User: A tyrosine on a loop stands out at the edge of a mostly helical site on Prp, the ribosomal-processing cysteine protease from Fusibacter. What does a minibinder need to fit there?

The target sequence is: MIKVIFATARNHFSGIKVTGHAYSDEPGRDLVCAAVSTLSQTLLNAIEVVGKIPEEEMLCQVEKGYLKFSIDSKWQSDSLDLVFKTILIGIEGIERTYPEYVKHIIKEVHEDVENF

The starting 94-residue binder is: NNSSFSMSIEDLEVFFTSAYGAITLAADIASDDFTEEQREEMEDAMDYARDKFNEIIEARRAAGEEEASAAEVRAVLNLIISLLNLLRRIAREN

Backbone model:
């Protein structure tokens, strides 16, 4: 199961976590993993470019089958929200096609934007 | 075997529009920092990716098919990856 969590804080998007997207020997699942990974990578690159966020402020953890990214509240904006929403639409499309392989939630974070 | 997992043309369009839209938005916002050569390179790559995507979609629609093959989905993923690599390279150069 690929799990995608979009985090929000103070009424703006603040991050994304993706787990379980490592390629497998199972035929066809690698295509779904590749699609989710592509959208996740698009999100990270677009947020950095749009927000002009210094590399050290990109709070990103990447390992095989695990990606977590968050931004501090000072970087949140409507422009970044638009990027997040654009990618969320893509994730929702993959989930609709492959509901047994992909599930997403949106989680509100209150104190620590990395805590999700 | 990716042939057992395919995407509908509608879902592939949503996927491409999502990724392509985010990339074009990022490139538009950052374009003031690009050189003339970098702008032209990014625009040409975006046009190529859009045109190639449309060729894939129109070919499937002309065939009366509602699903893209695994090979076609992989081709669309590669179009997006190429754009991302280009955007990262240009952003790092500035």

Expert: The binder lays its first and third helices against the site, while its N-terminal stretch reaches that tyrosine, the target's Y98. All structures and effects here come from comparing computed models, so nothing is measured.

User: Binder A19, in the first helix, grazes target L39 and T42. What does A19K do?

Expert: Predicted affinity decreases, and the binder has no reliable placement. A long, charged side chain probably fits poorly in this largely nonpolar spot.

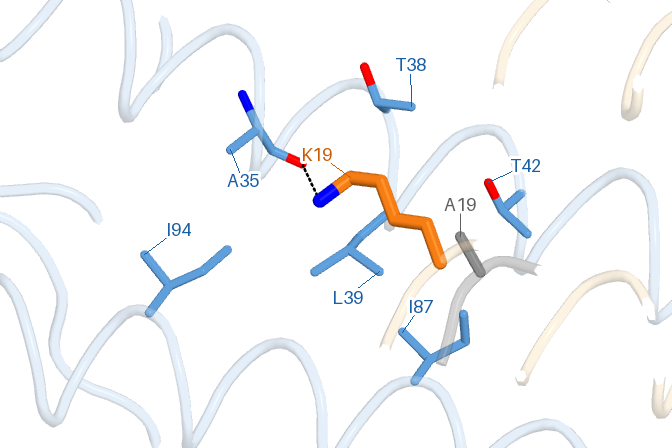
A19K near target L39 and T42, with the old side chain gray, the new one orange and target residues blue. In every panel, a dashed line is a polar contact in that particular model; the text counts only contacts that most of the models share.

User: In the third helix, I81 rests against target T38. What about I81L?

Expert: Predicted affinity holds steady. Leucine keeps that contact, so either branching pattern seems to serve.

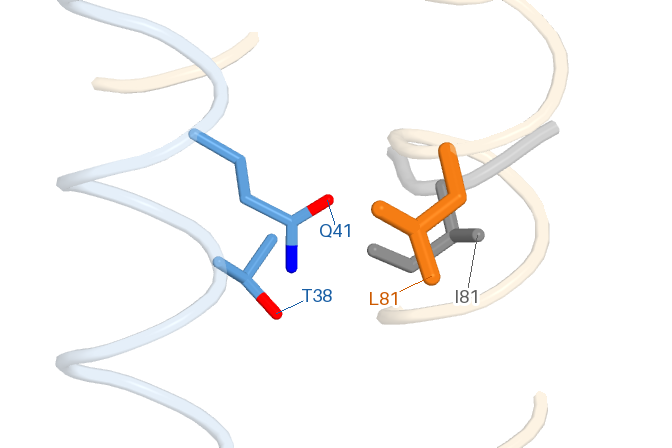
I81L beside target T38 and Q41.

User: And V14A, where the first-helix valine brushes target I89 and G90?

Expert: There is no real change in predicted affinity. Alanine makes no lasting contact, suggesting that the valine contributes little.

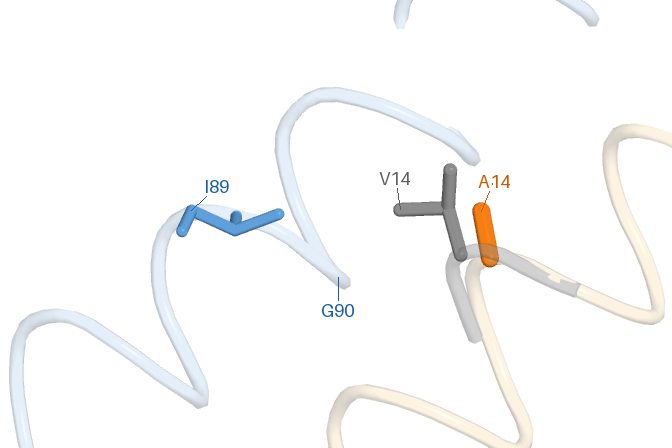
V14A with target I89 and G90.

User: R88, in the third helix, lies against target N45. How does R88Y fare?

Expert: This variant decreases predicted affinity and leaves the pose uncertain. A rigid ring may suit this polar edge less well than flexible arginine.

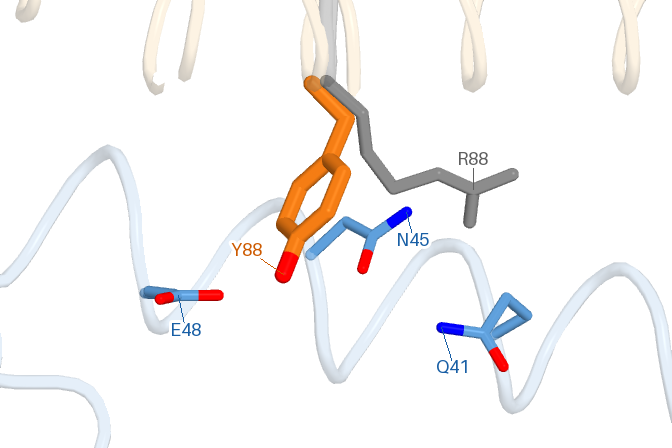
R88Y near target Q41, N45 and E48.

User: Nearby N85 has no persistent contact with the target. Does N85D matter?

Expert: Predicted affinity stays level. Aspartate also makes no lasting contact, which probably explains why its charge is tolerated.

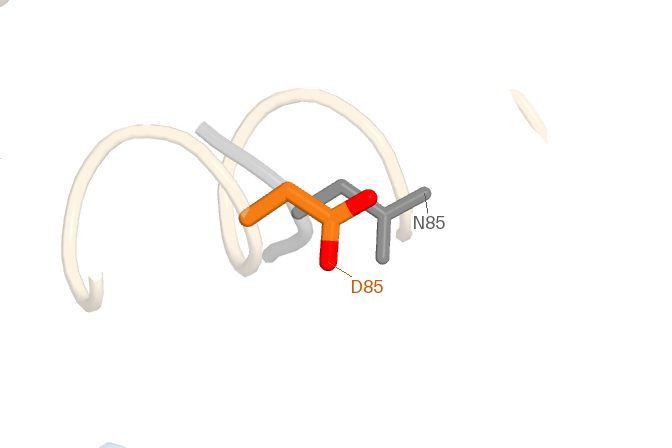
N85D, with no target residue close enough to draw.

User: A26, in the first helix, nestles against target A46 and V49. What happens with A26D?

Expert: Predicted affinity decreases sharply, and no dependable pose emerges. The likely cost is burying a carboxylate against nonpolar side chains that cannot replace its water.

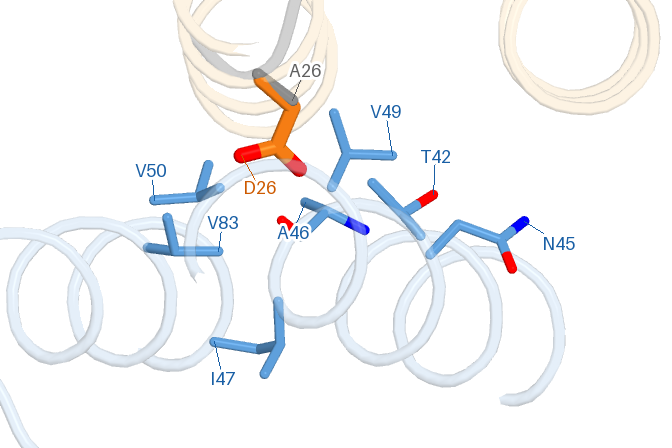
A26D overlaid on the baseline pose, near target A46, V49 and V50.

User: R74, in the third helix, forms a salt bridge with target D30. What about R74Y?

Expert: Predicted affinity increases, and this variant becomes the baseline. The tyrosine gives up the salt bridge and leans on target L31. Covering that leucine may be worth more than an ion pair competing with water.

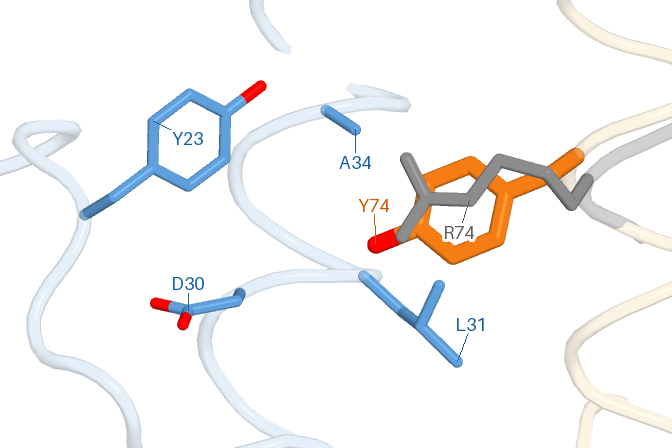
R74Y with target Y23, D30, L31 and A34.

User: One turn along, L77 contacts target A34 and A35. What does L77F do?

Expert: Against the new baseline, predicted affinity is essentially unchanged. Phenylalanine meets the same alanines, which apparently leave room for a ring, while binder V14 loses contact with target I89.

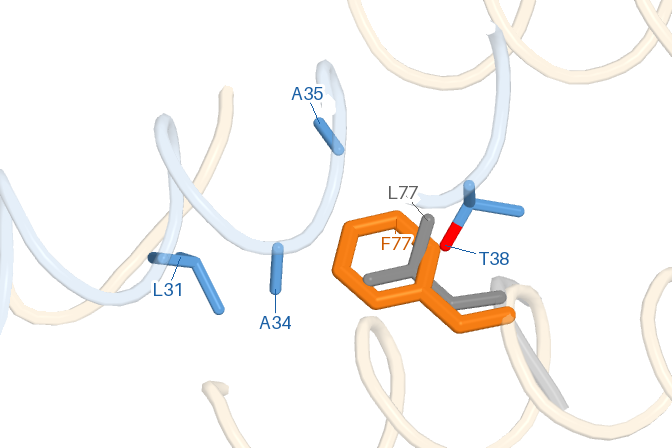
L77F beside target A34, A35 and T38.

User: A30, in the first helix, just reaches target V49. And A30E?

Expert: The result is a large decrease in predicted affinity, with no trustworthy pose. Although target K52 is nearby, glutamate probably brings too much bulk and charge against V49 and V50.

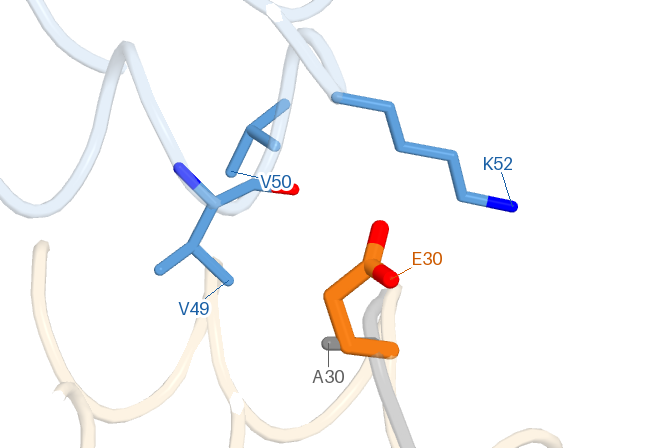
A30E near target V49, V50 and K52.

User: D11, early in that helix, pairs with target R96 and both touches and hydrogen-bonds to T97. What about D11Y?

Expert: Predicted affinity hardly moves. Tyrosine instead meets target A35, I94 and Y98. Binder M7 gains contacts with target L31 and Y98, and binder A91 with V49. Meanwhile, binder S6 loses its backbone hydrogen bond to Y98, and binder V14 and A26 lose target I89 and V49, respectively. The gains and losses may cancel.

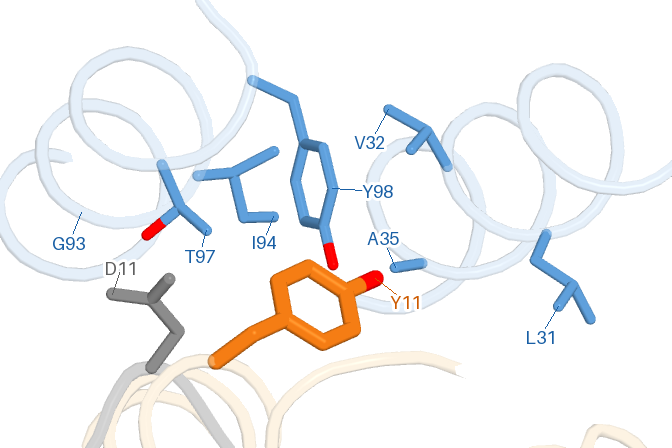
D11Y among target A35, I94, T97 and Y98.

User: F5, in the N-terminal loop, now sits against target P27. How does F5G fare?

Expert: It increases predicted affinity and joins R74Y in the baseline. Glycine only skims target P27, G28 and L31. Binder D11 gains contact with target Y98, and binder A91 with V49, while the S6 backbone bond and the V14 contact with target I89 disappear. Removing the ring may let the binder settle differently.

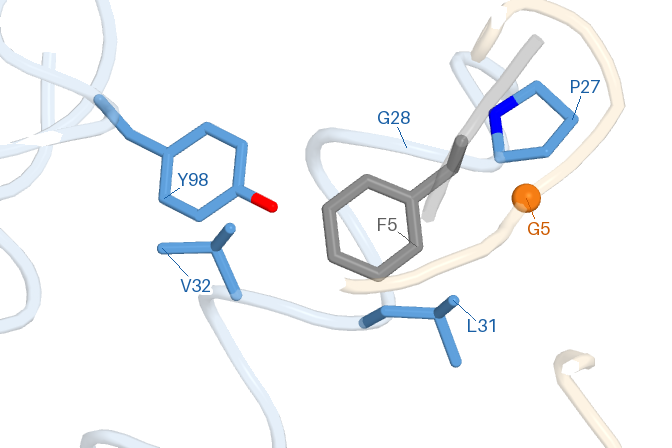
F5G near target P27, G28 and L31.

User: L84, in the third helix, lies against target Q41 and T42. What does L84N do?

Expert: Predicted affinity increases greatly, so this substitution is also carried forward. Asparagine stays against target T42, hydrogen-bonds to it, and makes a hydrogen bond involving backbone with target N45. Its compact amide seems to satisfy polar groups that leucine can only cover.

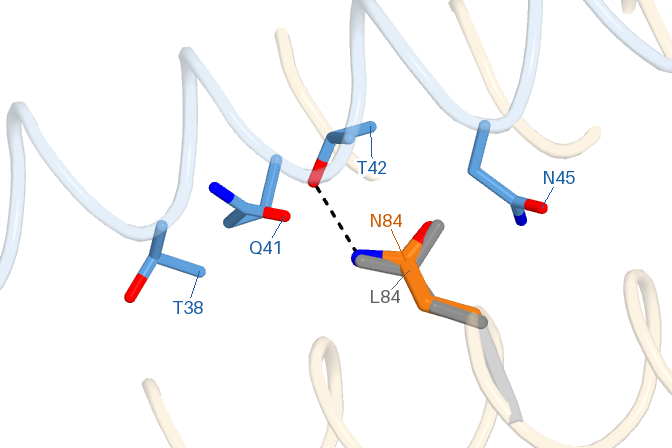
L84N with target T38, Q41, T42 and N45.

User: S8, in the binder's short strand, grazes target Y98. What about S8P?

Expert: The variant matches the baseline in predicted affinity. Proline lightly touches target T97 and Y98, so the position appears peripheral.

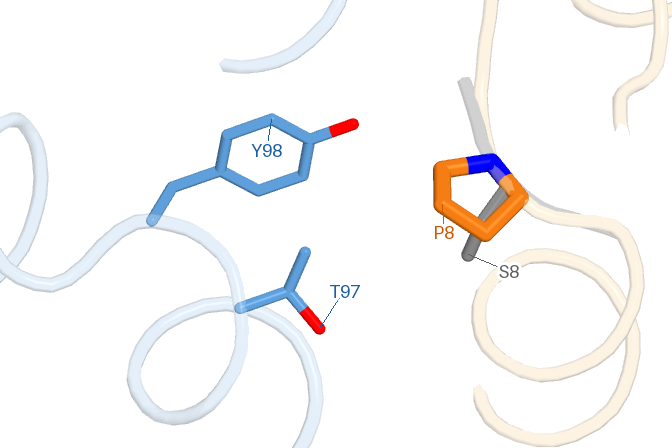
S8P beside target T97 and Y98.

User: Returning to L77, still against target A34 and A35, what happens with L77I?

Expert: Predicted affinity remains about the same. Isoleucine contacts target A34 and T38, and binder Y74 also reaches A34. With leucine, phenylalanine and isoleucine comparable, this patch seems to accept varied hydrophobic shapes.

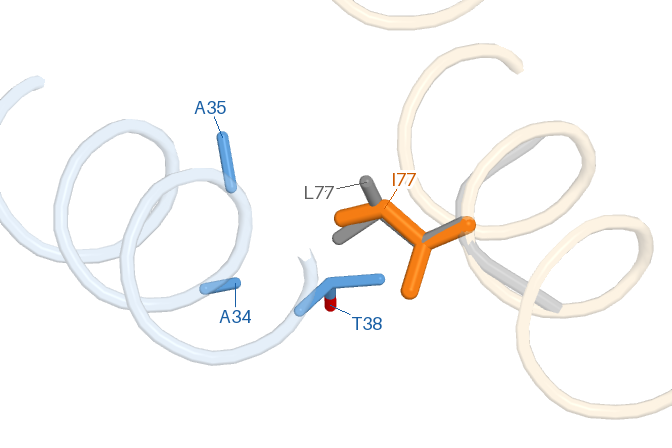
L77I near target A34, A35 and T38.

User: V73, in the same helix, touches target L31. And V73F?

Expert: No clear shift in predicted affinity follows. The ring spans target L31, A34 and A35, while binder L77 trades A35 for T38. The two side chains may simply be sharing out the same surface.

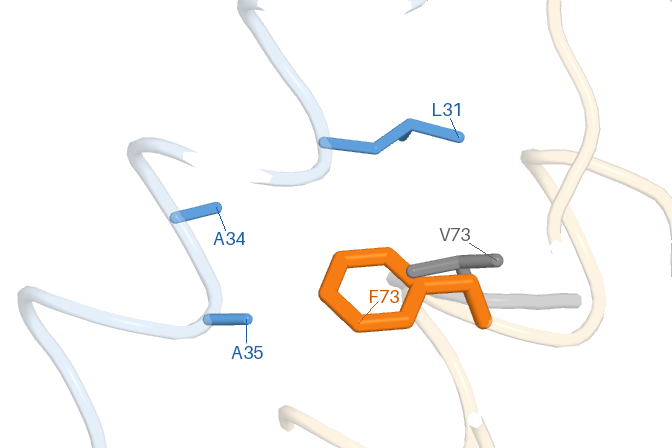
V73F with target L31, A34 and A35.

User: Binder G5 sits lightly against target P27 and L31. What does G5D do?

Expert: It leaves predicted affinity where it is. Aspartate skims the same residues, and binder Y74 picks up target A34. The earlier gain therefore seems to come from losing phenylalanine more than from any special property of glycine.

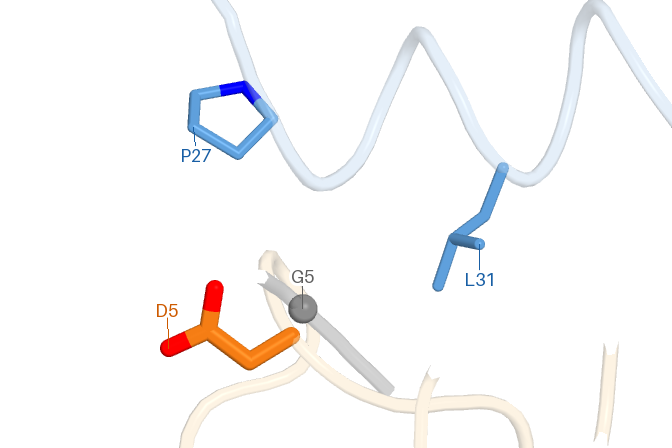
G5D near target P27 and L31.

User: F15, in the first helix, covers target A35, T38 and L39. What about F15I?

Expert: Predicted affinity is roughly equal. Isoleucine contacts target A35 and I94. Binder Y74 gains target A34, binder L77 gains T38, and binder R88 hydrogen-bonds to N45, while binder N84 loses its backbone bond with N45. These adjustments may offset the smaller side chain.

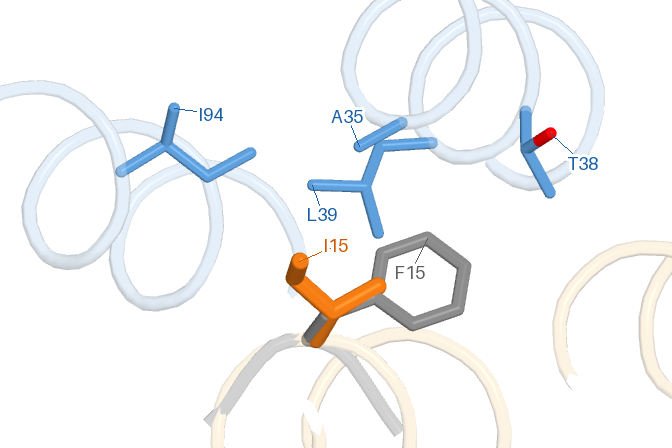
F15I among target A35, T38, L39 and I94.

User: Which design comes out best, and what does this target want?

Expert: The best combines F5G, R74Y and L84N, with a confidently modelled interface and a large increase in predicted affinity over the start.

Its sequence is: NNSSGSMSIEDLEVFFTSAYGAITLAADIASDDFTEEQREEMEDAMDYARDKFNEIIEARRAAGEEEASAAEVYAVLNLIISLNNLLRRIAREN

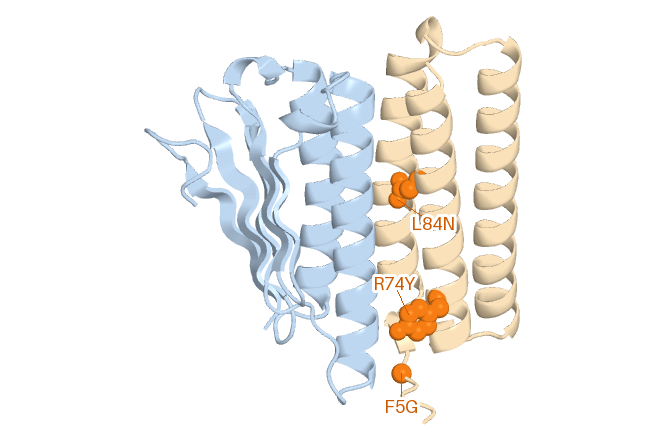
The final complex, with the target pale blue, the binder pale orange and side chains that differ from the start as orange spheres.

The predictions favor a mostly hydrophobic face with a well-placed polar anchor, asparagine at binder position 84, bonding to target T42 and N45. They favor tyrosine over arginine at 74, against target L31, and glycine or aspartate over phenylalanine at 5. Binder positions 15, 73 and 77 cover the stretch from target L31 to L39 and accept either aliphatic or aromatic side chains, with no predicted gain from extra bulk.

At the ends of the interface, binder D11 meets target T97 and Y98, where tyrosine does about as well, and binder D33 pairs with target K52, a contact no variant tests. The predictions favor keeping alanine at binder 19, 26 and 30, and arginine at 88. The substitutions to avoid are larger, charged side chains at those alanines and tyrosine at 88.